Student: One lysine on this target sits within reach of several acidic side chains of the nanobody, so the site looks strongly charged. The target is the ribosome maturation factor RimM from Oscillibacter, a protein that helps assemble the small ribosomal subunit. Here are the two chains.

Target, RimM: MKCEFVPVGRIVGVHGIRGELRVLPLEGGADFLSGFKTFYLDGQAAVPAACRVHKGMALLKLEGVEDRTAAEALRGKELLVRRGDARLPAGEYFDAELLGLDVYDGETGDCVGELVRVDRYPASKVYTVRGVKEFLVPAVKDAFILGVDLENNRMDIRMWEGLAE
Starting nanobody: QVKLEESGGGLVQAGGSLRLSCAASGSTSGIDEMGWFRQAPGKEREFVADIEWDDGETYYADSVKGRFTIYRDNYKNTVYLQMNSLKPEDTAVYYCNAQFFRIGKQYWGQGTQVTVSS

Predicted complex (target, then binder):
């Protein structure tokens, strides 16, 4: 686990004329973003003045971003937080924490590869595991993802006939 | 993909009026906002006005408040900018913009020239 900072939102637009940012949450819901005292943009600290939910996104006011022109300049940027400032529900992990895990077949104990990519879709996540070949694993707890042990750099999965085709 | 077509620009004397139109076509389901920006020669593009598509809430740059009115046609996926009491400072290319916040995309029109002579 080498992630000091993790992305939690992406600035996708601007709301109004007073510098409010429209932030699409990358983890959890928009409410998750309201719990942080400091964000980081391009390595610079960004202090929230207010954060509220609006139509499934966060409307985020940052200190020093006071008009629409200043807010528009931030479009496309990711908001990061220190990993130590973030709490996810038990058994949930940031994508960056999962990259590079050694992946094991939970039934045989054999290493089957390394997790090299996480792809997000509106209703699901899919992991790409690189072993002899690359294969896809649905990120579904208990059905396919049997355990994650970040301290030992390990993920256990349920291998199905066809996963490694 | 979304295509935005602006119209209504032209040459007008100070104090006059113009109405800009912007029609959205293509995959227009899910538009969150439409609006107008402008860019004068040698200057950065600046916000003029926008309108939230579902509830009609509007926002204006301070330089145009009271003179410009943005509104939409509920049936045509079209946004309008009524520009009254035009000043030479309003001279710019006006660009239509459409926002799709959920997919993180925005689209721009080709621009329409507004020239206000004194």
């Amino acid at each position: 686990m080498k992630c000091e900072f993790v992305p939690v939102g992406r600035i996708v637009g601007v709301h109004g004329i007073r510098g409010e940012l429209r932030v699409l949450p990358l983890e959890g819901g928009a409410d998750f973003l309201s719990g942080f005292k400091t964000f980081y943009l391009d390595g610079q600290a960004a202090v929230p003045a207010a954060c509220r939910v609006h139509k499934g996104m966060a409307l985020l006011k940052l200190e020093g971003v006071e008009d629409r022109t200043a807010a528009e300049a931030l479009r496309g940027k990711e908001l990061l937080v220190r990993r130590g400032d973030a709490r996810l529900p038990a058994g949930e992990y940031f994508d960056a924490e999962l990259l590079g895990l050694d992946v094991y077949d939970g039934e045989t104990g054999d290493c089957v590869g390394e997790l090299v990519r996480v792809d997000r879709y509106p209703a699901s996540k899919v992991y790409t595991v690189r072993g002899v070949k690359e294969f896809l694993v649905p990120a579904v707890k208990d059905a396919f993802i049997l355990g994650v042990d970040l301290e030992n750099n390990r993920m256990d999965i349920r291998m199905w006939e066809g996963l490694a085709e | 993909q979304v295509k935005l077509e602006e119209s209504g620009g032209g040459l007008v004397q100070a104090g006059g009026s113009l109405r800009l139109s912007c029609a959205a076509s293509g995959s227009t389901s899910g538009i969150d906002e439409m609006g107008w920006f402008r860019q004068a020669p040698g200057k950065e593009r600046e916000f003029v006005a926008d309108i939230e598509w579902d509830d009609g809430e509007t926002y204006y740059a301070d330089s145009v408040k009271g003179r410009f009115t943005i509104y939409r046609d509920n049936y045509k996926n079209t946004v309008y900018l009524q520009m009254n009491s035009l000043k030479p400072e309003d001279t710019a290319v006006y660009y239509c913009n459409a926002q799709f916040f959920r997919i993180g995309k925005q689209y721009w029109g080709q621009g329409t020239q507004v020239t206000v002579s004194s």

Tutor: Number each chain straight through from its first residue, not by an antibody scheme. The lysine is the target's K55, and the nanobody's E52, D54 and D55, all in CDR2, form salt bridges with it. Nearby, the nanobody's F101 in CDR3 packs on the target's V12, G13, R22 and M57. The structures and the shifts in binding discussed here all come from computation, not from measurement. The starting nanobody is the parent sequence until a mutant is predicted to beat it.

Student: Start with D55P. D55 is in CDR2, and its carboxylate pairs with the target's K55. Is the mutant a worse binder than the parent sequence?

Tutor: Yes, it is predicted to bind far worse. The model no longer settles on a clear placement for the nanobody, so there are no new contacts to read. Proline has no charge to offer K55 and also stiffens the loop; either could contribute.

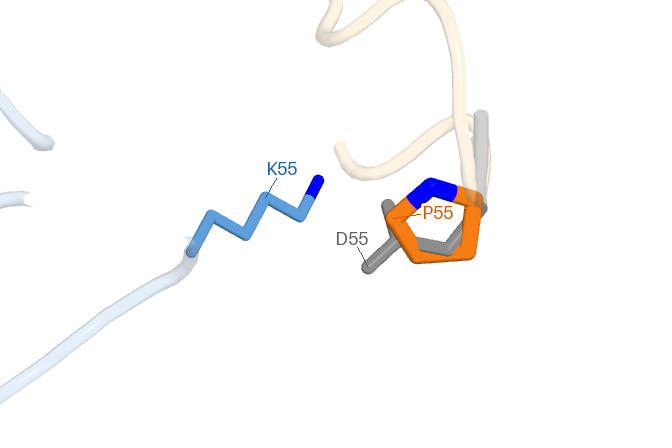
D55P in close-up, with the old side chain in gray, the new one in orange and the target's K55 in blue. Dashes in these pictures mark polar contacts in a single prediction; a bond that most other predictions lack is treated as absent in the text.

Student: The parent sequence still has D55, then. Next is Y59S, also in CDR2. The tyrosine lies against the target's H15 and G16. What is the change likely to do to binding?

Tutor: Likely enhance it, according to the prediction, so S59 enters the parent sequence. Yet the serine makes only a faint contact with G16. The contacts don't explain the gain.

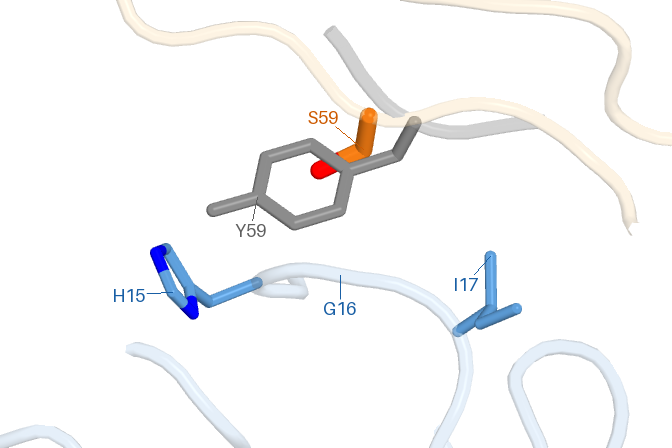
Y59S in close-up, with the target's H15, G16 and I17.

Student: Now Q106R, in CDR3. The glutamine only grazes the target's R75. Does the change give the target a stronger partner than the parent sequence?

Tutor: Yes, a stronger partner, by prediction, and R106 is carried forward. The arginine forms a salt bridge with the target's E72 and packs on R75. It also sits near two like charges, R68 and R75. Presumably the new bridge and the added packing outweigh that repulsion.

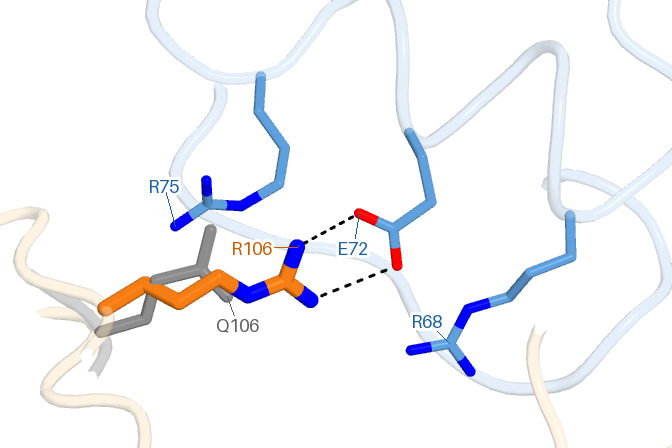
Q106R in close-up, with the target's R68, E72 and R75.

Student: Take E52L. In the parent sequence, this CDR2 glutamate has salt bridges with the target's R22 and K55 and a hydrogen bond to H54. If the mutant were made, would it lose grip on the target?

Tutor: Yes, its grip is expected to loosen greatly, so E52 stays. Leucine packs on R22 but cannot pair with either positive charge. The nanobody's R102 also loses its hydrogen bond to the backbone of K55. The likely reason is the loss of a negative charge between two basic residues.

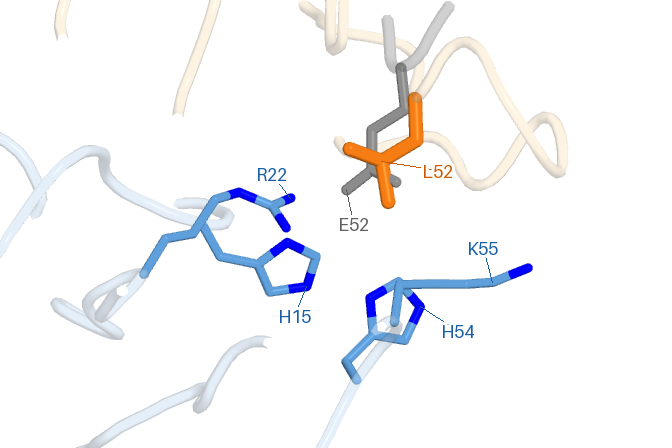
E52L in close-up, with the target's H15, R22, H54 and K55.

Student: Here are two changes together, S59F+Q99D. S59 has only that faint contact with G16, while Q99, in CDR3, hydrogen-bonds to the target's R75. How would this mutant fare relative to the parent sequence?

Tutor: Likely better, by prediction, and both changes are kept. F59 packs on H15 and G16, and D99 forms a salt bridge with R75. An aromatic ring over H15 and an acid facing an arginine both make chemical sense, but the pair was only modelled together, so neither change can claim the gain.

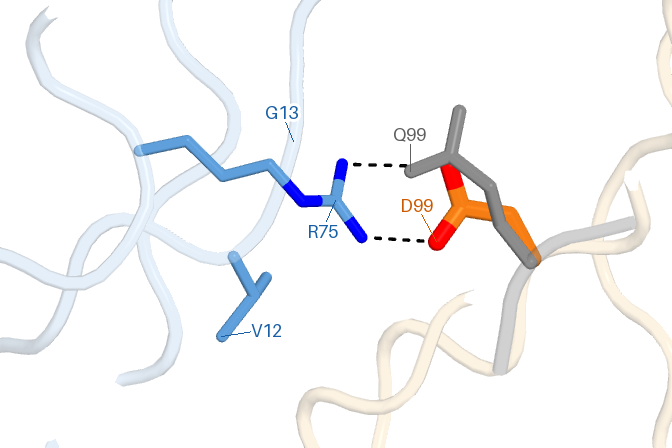
Q99D, from the S59F+Q99D mutant, in close-up with the target's V12, G13 and R75.

Student: Next, R102D in CDR3. The arginine side chain hydrogen-bonds to the backbone of the target's K55. Should this mutant be considered a downgrade from the parent sequence?

Tutor: Yes, a severe downgrade in the prediction, and R102 remains. D102 makes only slight contact with the target's L24 and M57, and the bond to the K55 backbone is gone. A hydrogen bond to H15 also passes from the nanobody's E57 to its E52. The shorter, oppositely charged side chain probably cannot replace what the arginine does.

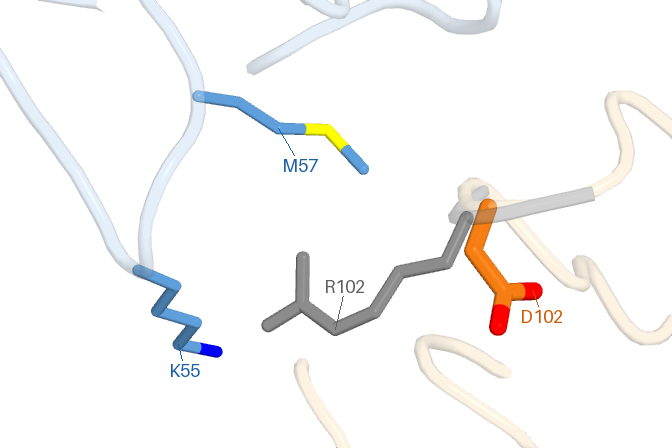
R102D in close-up, with the target's K55 and M57.

Student: Consider R106K. R106 now bridges to E72 and packs on R75, with the two like charges close together. Lysine keeps the positive charge. Is the mutant a worse binder than the parent sequence?

Tutor: Yes, it is predicted to bind worse, so the arginine stays. K106 keeps the salt bridge with E72 and the nearby like charge of R75, but no longer packs on R75. The nanobody's F101 also stops packing on G13. Charge alone seems not to be enough here; arginine's broader, flatter end group probably matters too.

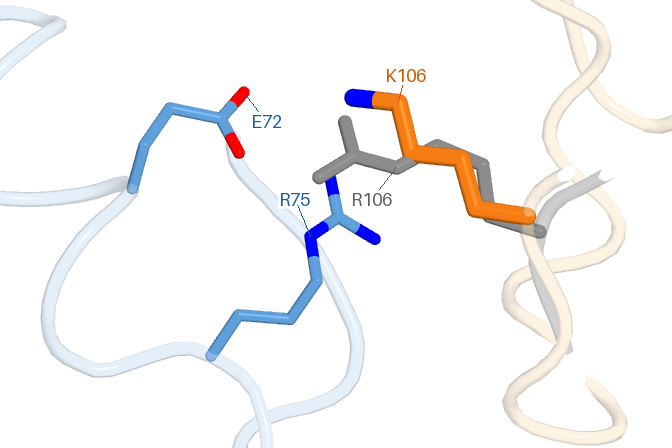
R106K in close-up, with the target's E72 and R75.

Student: Then E33L, in CDR1. The glutamate has a salt bridge with the target's R22. What is the change likely to do to binding?

Tutor: Likely nothing, by prediction, and the parent sequence keeps E33. L33 hardly meets R22, and F101 again loses its packing on G13. Perhaps the loss is tolerable because E52 still pairs with R22.

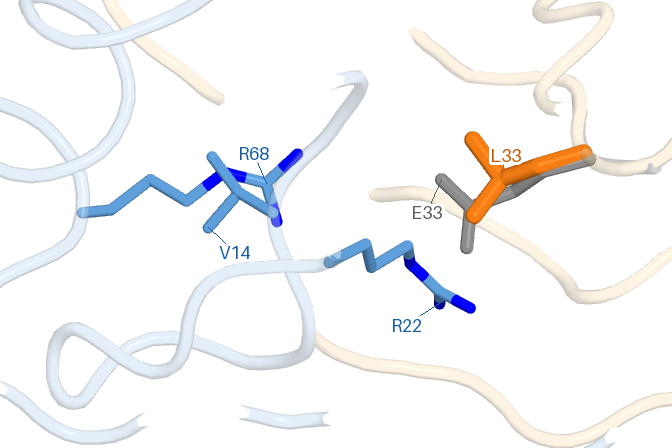
E33L in close-up, with the target's V14, R22 and R68.

Student: What about T58I, in CDR2? T58 has no steady contact with the target. Does the mutant make a stronger partner than the parent sequence?

Tutor: No, an equivalent one, as far as the prediction shows, so T58 stays. I58 has no steady contact either, although the neighbouring E57 now packs on H15. A side chain that doesn't reach the target has little direct way to affect binding.

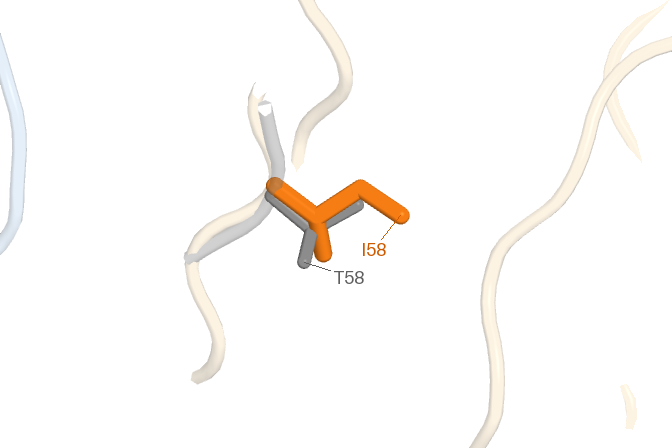
T58I in close-up, with no target residue near enough to be drawn.

Student: Another pair, E52W+D55S. E52 bridges to R22 and K55, and D55 bridges to K55. Would this mutant lose grip on the target?

Tutor: Yes, its grip is expected to loosen, and both acids are kept. W52 packs on H15 and R22, while S55 has no steady contact. E57 also loses its hydrogen bond to H15. The mutant gives up two negative charges near K55, which the tryptophan's packing apparently doesn't repay. The pair cannot show which change costs more.

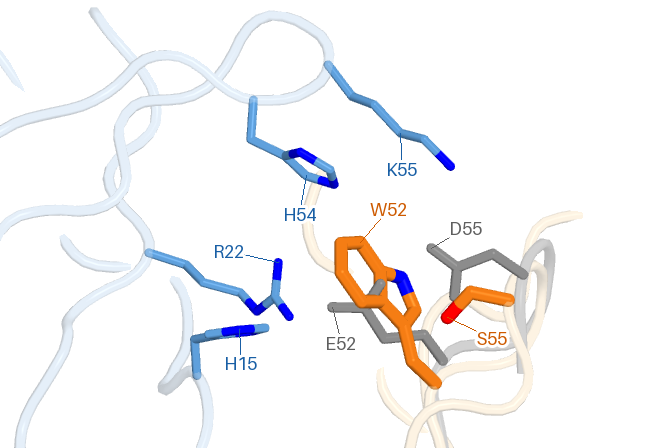
E52W+D55S in close-up, with the target's H15, R22, H54 and K55.

Student: Now D99E. D99 has a salt bridge with R75, and glutamate has the same charge on a longer side chain. How would the mutant fare relative to the parent sequence?

Tutor: Likely on par, by prediction, so D99 stays. E99 keeps the salt bridge with R75. Either acid seems able to serve the arginine.

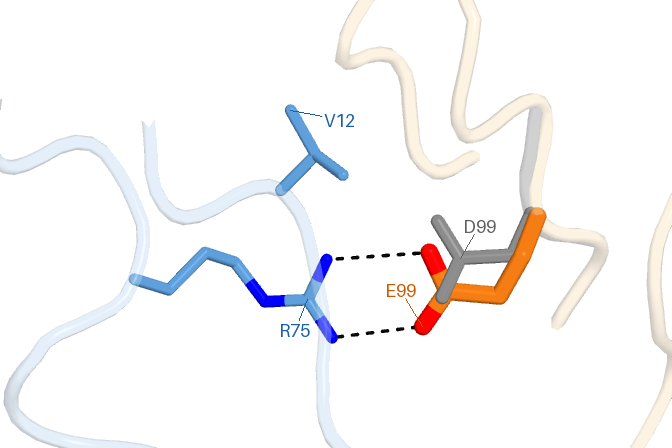
D99E in close-up, with the target's V12 and R75.

Student: G104T puts a side chain on a CDR3 glycine that only brushes the target's V12. Is it a downgrade from the parent sequence?

Tutor: Yes, a steep one in the prediction, and the glycine stays. T104 lightly touches R10, I11, V12, R75 and G76. Elsewhere, the nanobody's F37 no longer packs on E72 and D55 loses its bridge to K55, although D32 gains bridges to R22 and K55. The extra bulk probably disturbs a close fit.

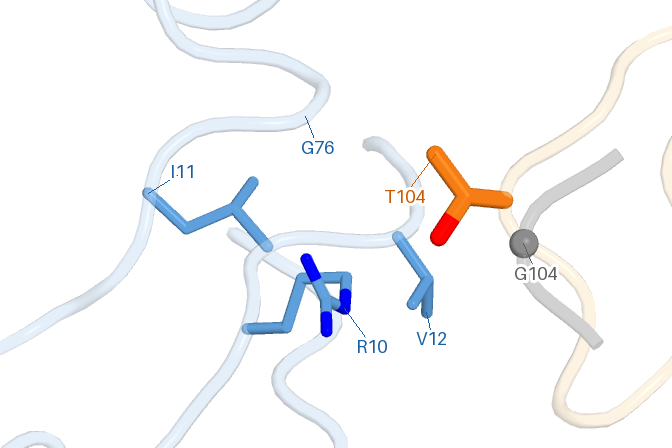
G104T in close-up, with the target's R10, I11, V12 and G76.

Student: Back to position 106, with R106Y. The arginine bridges to E72 and packs on R75. Is the tyrosine mutant a worse binder than the parent sequence?

Tutor: Yes, it is predicted to bind worse, so R106 stays again. Y106 packs on R75 and hydrogen-bonds to it, but has no charge to pair with E72. Lysine kept the bridge and lost the packing; tyrosine does the reverse. Arginine's advantage may lie in doing both.

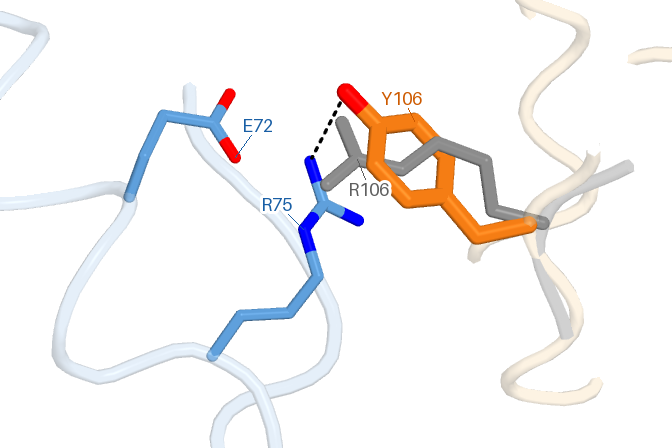
R106Y in close-up, with the target's E72 and R75.

Student: Next, D55A+F101M. D55 bridges to K55, and F101 packs on V12, G13, R22 and M57. What are the changes likely to do to binding?

Tutor: Likely diminish it, by prediction, so neither is adopted. A55 has only slight contact with K55, while M101 packs on the same four residues as the phenylalanine. The lost charge at 55 is a plausible cause, but a cost from M101 cannot be ruled out.

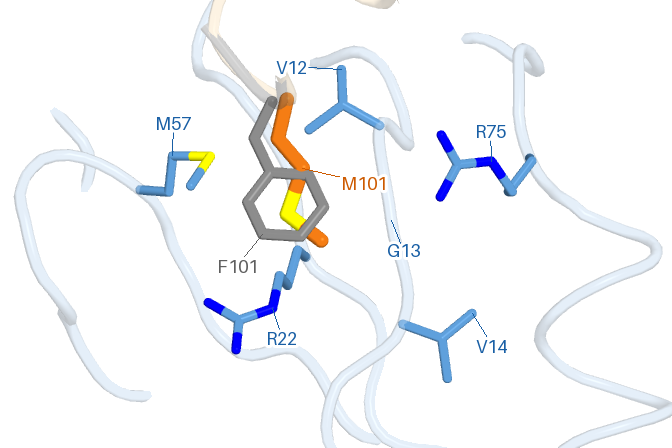
F101M, from the D55A+F101M mutant, in close-up with the target's V12, G13, V14, R22, M57 and R75.

Student: Last, E52R+R102E, which reverses the charge at both positions. E52 bridges to R22 and K55, and R102 bonds to the K55 backbone. Does this give the target a stronger partner than the parent sequence?

Tutor: No, a far weaker one, by prediction, and the parent sequence stands. R52 hydrogen-bonds to H15 but sits near the like charge of R22. E102 makes only slight contact with L24 and M57, and D55 loses its bridge to K55. Putting a positive charge into a basic patch is a likely problem, though the two changes cannot be separated here.

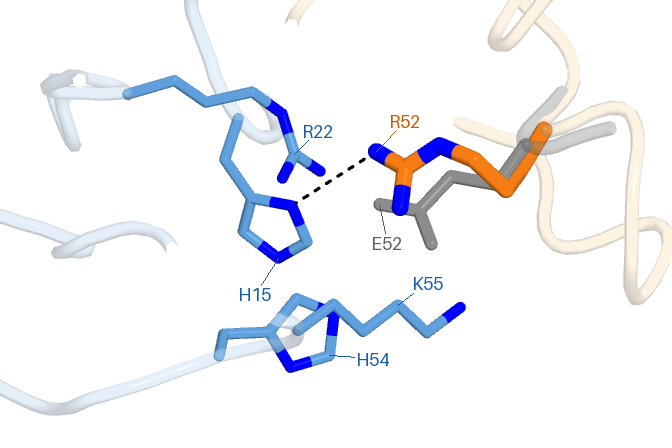
E52R, from the E52R+R102E mutant, in close-up with the target's H15, R22, H54 and K55.

Student: So which sequence comes out best?

Tutor: The parent sequence as it stood after S59F+Q99D. It differs from the starting nanobody by Y59F, Q99D and Q106R, and is predicted to bind far better.

Best nanobody: QVKLEESGGGLVQAGGSLRLSCAASGSTSGIDEMGWFRQAPGKEREFVADIEWDDGETFYADSVKGRFTIYRDNYKNTVYLQMNSLKPEDTAVYYCNADFFRIGKRYWGQGTQVTVSS

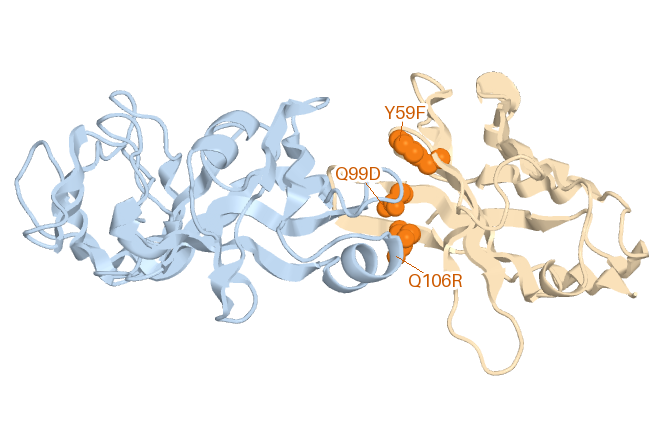
The whole complex, with the target in pale blue, the nanobody in pale orange and the side chains that differ from the start as orange spheres.

Student: What does this target want from a binder?

Tutor: Mostly acids facing its basic patch. The predictions favor glutamate at 52, between R22 and K55: leucine alone was costly, and tryptophan and arginine fell short in pairs. They also favor aspartate at 55. Proline there was costly, though it may also strain the loop, and serine and alanine were modelled only alongside other changes.

In CDR3, keep arginine at 102 for the K55 backbone, and avoid an acid there. Position 106 wants arginine, which both bridges to E72 and packs on R75; lysine and tyrosine each manage only one of these. At 99, aspartate and glutamate look interchangeable opposite R75. Leave 104 as glycine, because even threonine looks too bulky. Phenylalanine at 101 packs well on V12, G13, R22 and M57, but its one replacement came with another change, so its importance is less certain.

Position 59 is the puzzle. Phenylalanine is in the best design, yet serine also outdid the original tyrosine, so contact there is no sure guide. Positions 33 and 58 look tolerant of the single changes modelled, which makes them reasonable places to vary for other reasons.